# Editing a minibinder against an Ammoniphilus DUF2577 protein

An exposed protein strand poses a double chemical problem: its backbone amides and carbonyls need hydrogen-bond partners, while the side chains around it need a complementary surface. The site on this DUF2577 domain-containing protein from Ammoniphilus set such a strand beside an N-terminal helix. All structures and binding outcomes here were computed, not measured.

Target: MEHQIIDLVTQWMKQQEHRSILISKEEDGDLDQVSLTLEDITLGKLERPDPDGYVSPQSLLFHGQGQVINETSGPLPQDVYEIPLFGTWITQNKGDSFQIRTERGIYTIQPH

Starting 64-residue binder: RLRKKFRTKDGIDVTVYVDRRGNFLIEISDGVLVFIPRPPDVVIDPDDPEDLRAVVDRALEFLR

The predicted pose of the binder on its target:
Amino acid sequence: MEHQIIDLVTQWMKQQEHRSILISKEEDGDLDQVSLTLEDITLGKLERPDPDGYVSPQSLLFHGQGQVINETSGPLPQDVYEIPLFGTWITQNKGDSFQIRTERGIYTIQPH
Amino acid sequence: RLRKKFRTKDGIDVTVYVDRRGNFLIEISDGVLVFIPRPPDVVIDPDDPEDLRAVVDRALEFLR
């Protein structure tokens, strides 16, 4: 079921005709941005500690070389951007952008 | 496993998927997906049209 998000995001990406994207995350008034030359989109989990030990959610993984665009600019660690799909989530193709809304933030993917 | 199509009062076509764990995925036209995990405190019968309508109405409220 969750793999349908891959199909939608990939379809939107094909309409953009290039792979340079900006991913913006909004959470609680904070804005974090990453630019990325997209190579692949997968559904999976990054290896990380889970201190609660509960069922870990799947994540939407944007693979590519990128750069964090904020006060502490630097390369994207591990060449991957992770959008965790916690709880209720919503995707929306807005045409000029693709939006993923989760309980942990609103992510906007757009051409850069 | 369950896949059911229907039309909302506002004329919106939706497809509802339910997996074995009771999670819902609602596909609304033109690339909108809403994922709703199974609520722990509520029994939802995916074969009951009123229960399915309630799930879809909840999904549409998230879009607003």

The binder's fourth strand paired with the target's through backbone hydrogen bonds, Leu33 to target Thr91 and Phe35 to target Trp89. Each mutant was built on, and compared with, the best design so far, called the reference. Residues are the binder's unless marked as the target's.

## Methionine in place of Leu33, valine in place of Leu63

These edits appeared inconsequential for predicted binding, and the reference stayed. Met33 still lay against target Gln4 and Leu8 and kept the strand pairing, though a further hydrogen bond to target Thr91 disappeared. Helix position 63 only grazed the target with either side chain.

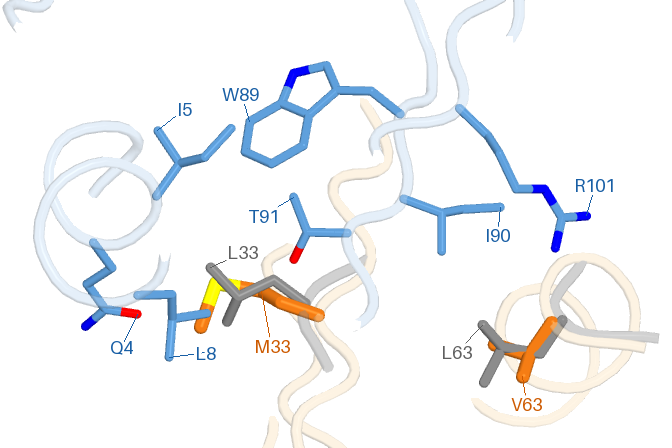
Edits at 33 and 63 near target Leu8, Ile90 and Thr91, with old side chains gray, new ones orange and the target blue. The close-ups each come from a single predicted structure, whose polar contacts are dashed; a bond that most other predictions lack is treated as absent in the text.

## Threonine in place of Val32, leucine in place of Ile36

With these edits, binding would probably be improved, and the mutant became the reference. Thr32 kept valine's contact with target Gln92, adding a hydroxyl beside a polar neighbor. Leu36 rested against target Thr88, which isoleucine had only brushed. Either fourth-strand edit could have been responsible.

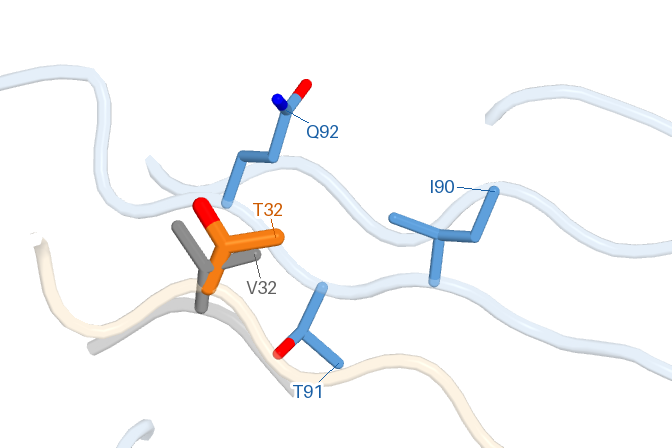
Threonine in place of Val32, with target Ile90, Thr91 and Gln92.

## Valine in place of Phe35, isoleucine in place of Leu63

This pair seemed to hurt predicted binding greatly and was dropped. Phenylalanine had spanned target Met1 and Trp89; the shorter valine kept the backbone pairing but reached only Trp89. Ile63 lost target Ile90, and Leu33 lost target Gln4, suggesting looser packing across the site.

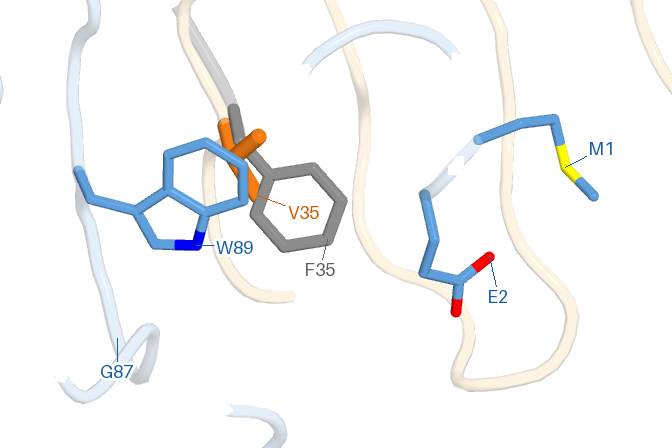
Valine in place of Phe35, with target Met1 and Trp89.

## Isoleucine in place of Asp19, methionine in place of Phe35

Binding was likely to be poorer with these edits, so neither was kept. On the second strand, Ile19 touched target Met1 as aspartate had. Met35 held target Trp89 but lost target Met1, perhaps because a flexible chain covered less surface than a flat ring.

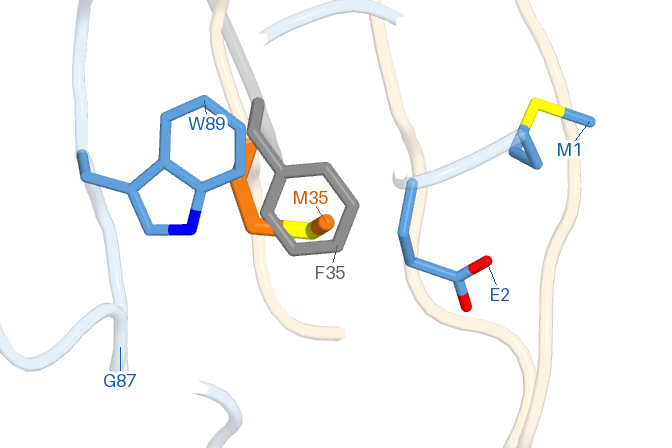
Methionine in place of Phe35, with target Met1 and Trp89.

## Serine in place of Arg1

This edit appeared beneficial to predicted binding and entered the reference. It removed a positive side chain from the binder's N-terminus, but neither residue made steady contact with the target, so the contacts did not explain the gain.

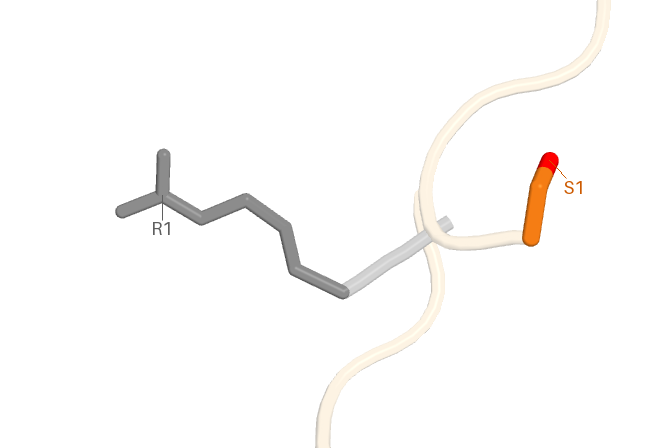
Serine in place of Arg1, the old binder laid onto the new pose, with no target residue close enough to draw.

## Glutamate in place of Leu25, lysine in place of Thr32

With this pair, binding would probably be compromised, and the reference stood. Leu25, on the third strand, had nestled against target Met1, Gln4 and Trp89. Glutamate instead touched target His3 and hydrogen-bonded to the target Gln4 backbone, while Phe35 lost target Met1. Lys32 still met target Gln92. A charge plausibly suited the greasy patch around position 25 poorly.

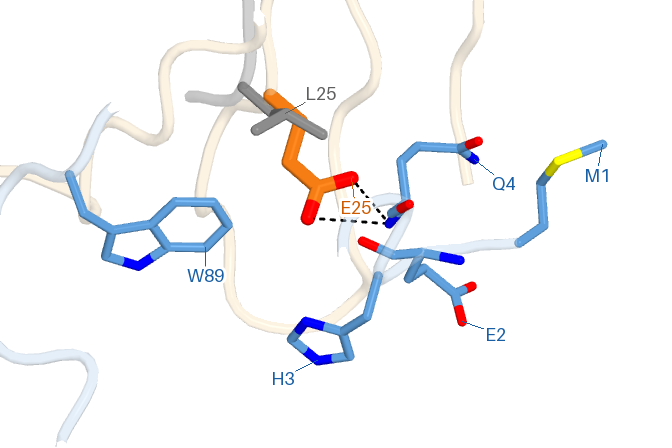
Glutamate in place of Leu25, with target Met1, His3, Gln4 and Trp89.

## Lysine in place of both Arg20 and Arg38

These loop edits seemed not to matter for predicted binding and were left behind. Both preserved positive charge. Position 20 had no steady target contact either way, and position 38 gave up only a glancing one with target Tyr54.

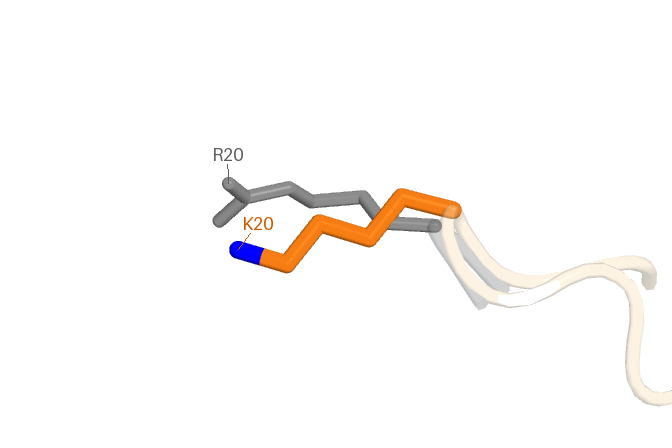
Lysine in place of Arg20, with no target residue close enough to draw.

## Tryptophan in place of Tyr17, proline in place of Ser29

Binding was likely to be better with these edits, and both were carried forward. On the second strand, Trp17 offered a broader ring to the same target residues, Met1 and Gln4, and Leu33 gained target Ile5. Pro29 stayed clear of the target but may have stiffened its loop, so the credit could not be assigned.

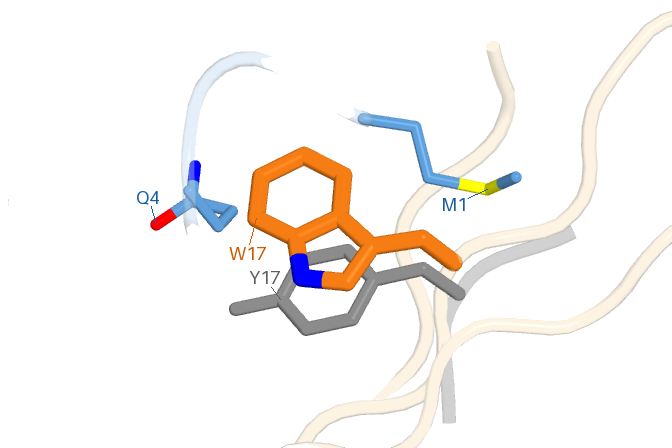
Tryptophan in place of Tyr17, with target Met1 and Gln4.

## Tyrosine in place of Asp19, methionine in place of Phe35

This combination appeared detrimental to predicted binding and was discarded. Tyrosine removed a negative charge near target Glu2, yet only skimmed target Met1 and Gln4. Trp17, Leu25 and position 35 all lost target Met1, which probably outweighed any relief from repulsion.

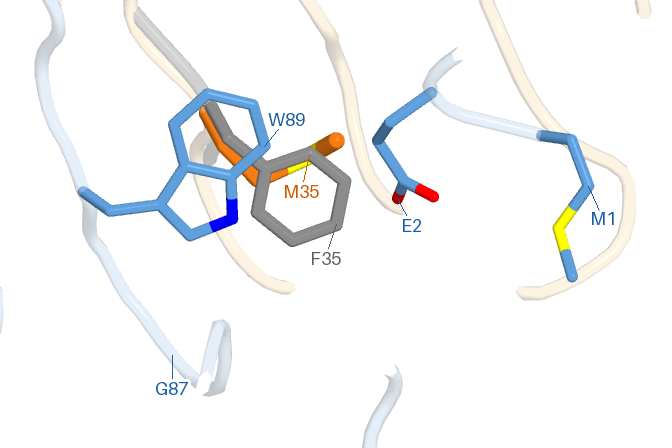
Methionine in place of Phe35, with target Met1, Glu2 and Trp89.

## Glutamine in place of both Glu27 and Arg53

With these edits, binding would probably be improved, and the mutant became the reference. Third-strand position 27 traded a faint contact with target Gln4 for one with target Leu8, while helix position 53 remained out of contact. Asp19 no longer sat close to target Glu2, possibly easing repulsion, but the cause remained uncertain.

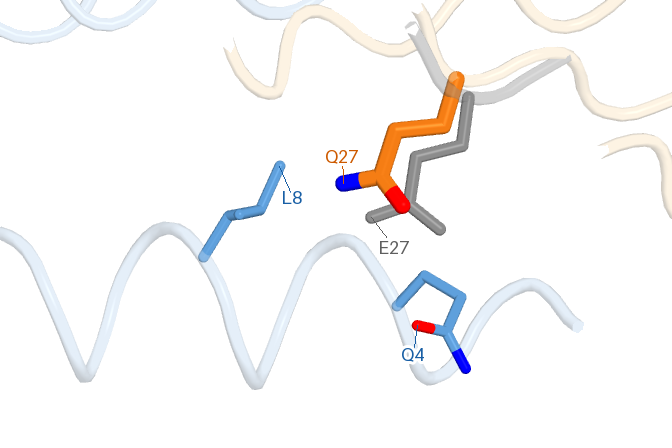
Glutamine in place of Glu27, with target Gln4 and Leu8.

## Methionine in place of Leu25, histidine in place of Gln27

This pair seemed to hurt predicted binding severely and was set aside. Met25 kept leucine's partners, His27 lost the light touch on target Leu8, and Leu33 lost a hydrogen bond to target Thr91, while Leu36 gained target Thr88. Such modest shifts hardly explained so large a drop.

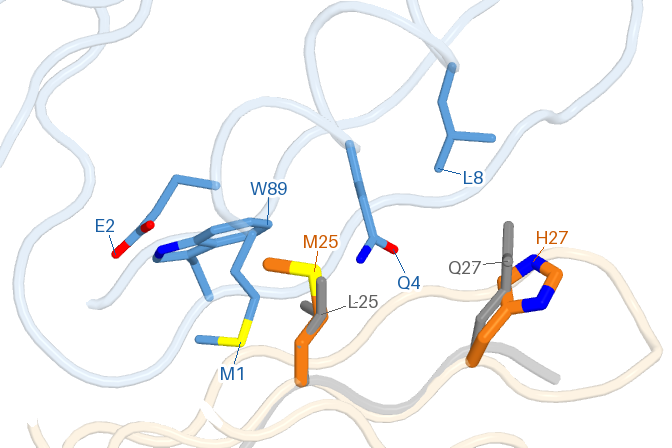
Edits at 25 and 27, with target Met1, Gln4, Leu8 and Trp89.

## Isoleucine in place of both Asp19 and Phe35

Binding was likely to be far poorer with these edits, and the reference stayed. Both original residues had touched target Met1. The mutant could not be docked with confidence, so its contacts offered no explanation.

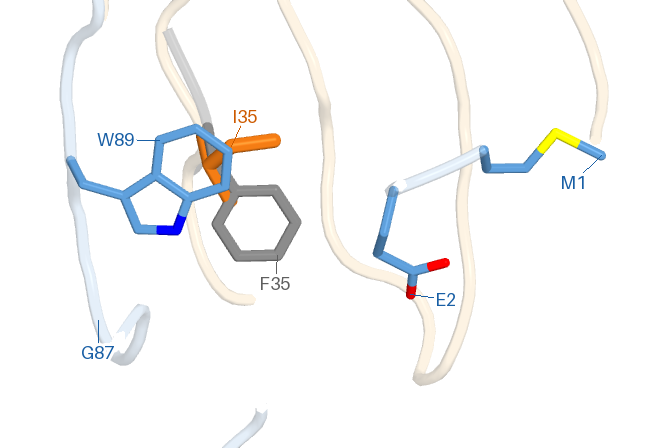
Isoleucine in place of Phe35, with target Met1 and Trp89.

## Isoleucine in place of Leu33, tryptophan in place of Phe35

These edits appeared strongly detrimental to predicted binding and were not kept. Ile33, branching closer to the backbone, lost target Ile5 and Trp89 and a hydrogen bond to target Thr91. Trp35 kept phenylalanine's partners and added target Glu2, but Leu25 lost target Trp89. The reshaped side chains may have disturbed a closely fitted cluster.

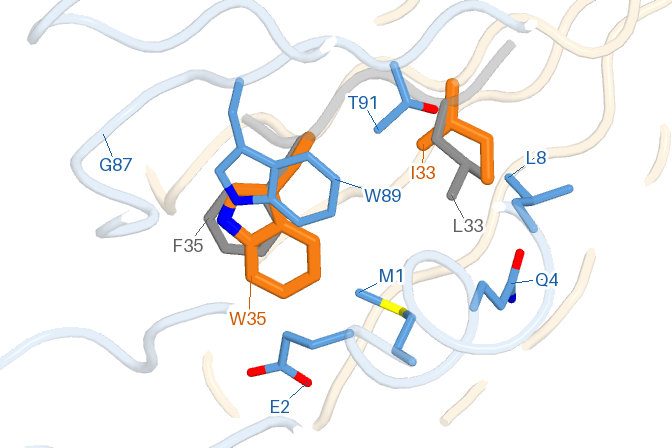
Edits at 33 and 35, with target Met1, Glu2, Leu8, Trp89 and Thr91.

## Tyrosine in place of Phe35, glutamine in place of Pro37

With this pair, binding would probably be badly compromised, so the reference stood. Tyr35 retained the ring's contacts, while Gln37, in the following loop, kept target Gly87 but lost target Thr88. An awkwardly placed hydroxyl or the loss of proline's rigidity could have been the cause.

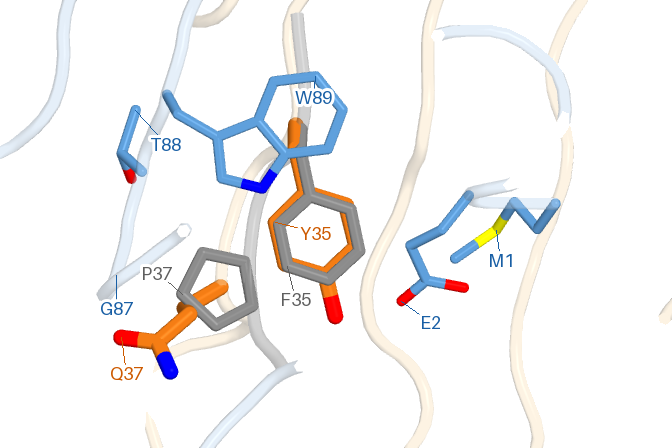
Edits at 35 and 37, with target Met1, Gly87, Thr88 and Trp89.

## Lysine in place of Phe35, alanine in place of Phe62

These edits seemed to hurt predicted binding greatly and were dropped. Lys35 hydrogen-bonded to the backbone of target Leu85 and Gly87 but left target Met1, as did Trp17 and Asp19. On the helix, Ala62 gave up target Thr88 and Ile90, making only a backbone hydrogen bond to target Arg101. Polar bonds apparently could not replace the lost aromatic packing.

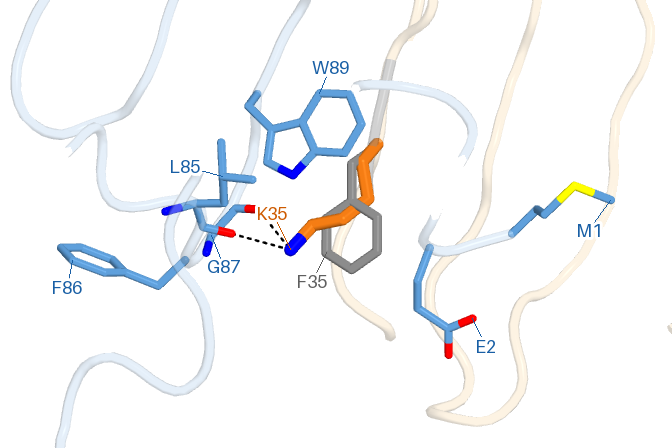
Lysine in place of Phe35, with target Met1, Leu85, Gly87 and Trp89.

## Leucine in place of Arg21, asparagine in place of Val34

Binding was likely to be much poorer with these edits, and neither was adopted. Loop position 21 had no steady target contact before or after. Asn34 still met target Ile90, but presumably a polar amide suited that hydrocarbon less well than valine, which also favors strand geometry.

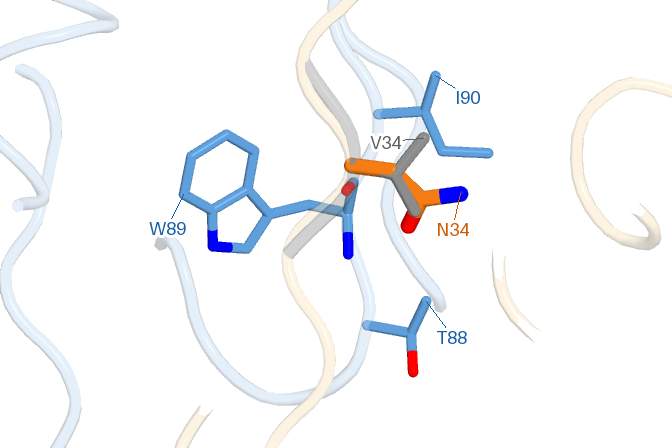
Asparagine in place of Val34, with target Thr88, Trp89 and Ile90.

## What this target wanted from a binder

The best design carried Ser1, Trp17, Gln27, Pro29, Thr32, Leu36 and Gln53. It had a confidently modelled interface and was predicted to bind far better than the starting binder.

Final binder: SLRKKFRTKDGIDVTVWVDRRGNFLIQIPDGTLVFLPRPPDVVIDPDDPEDLQAVVDRALEFLR

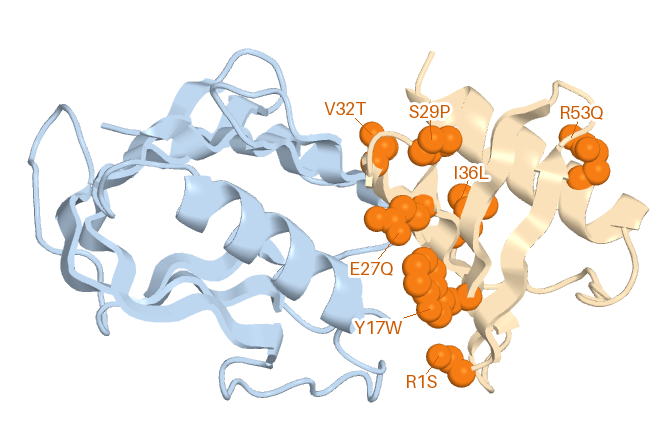
The final complex, target pale blue and binder pale orange, with changed side chains as orange spheres.

The predictions favored backbone pairing from positions 33 and 35 to target Thr91 and Trp89, flanked by nonpolar packing. On one face, Trp17, Leu25 and Phe35 gathered around target Met1, while leucine at 33, or apparently methionine, met the target helix. On the other, Val34, Phe62 and Leu63 covered target Ile90. At the edges, small, polar Thr32 met target Gln92, and Pro37 lay against target Gly87 and Thr88.

The predictions argued against putting charged or polar side chains at 25, 34 or 35, stripping the ring from 62, or uncovering target Met1. Every mutant that replaced Phe35 fared worse, even with another aromatic, although each also carried a second edit.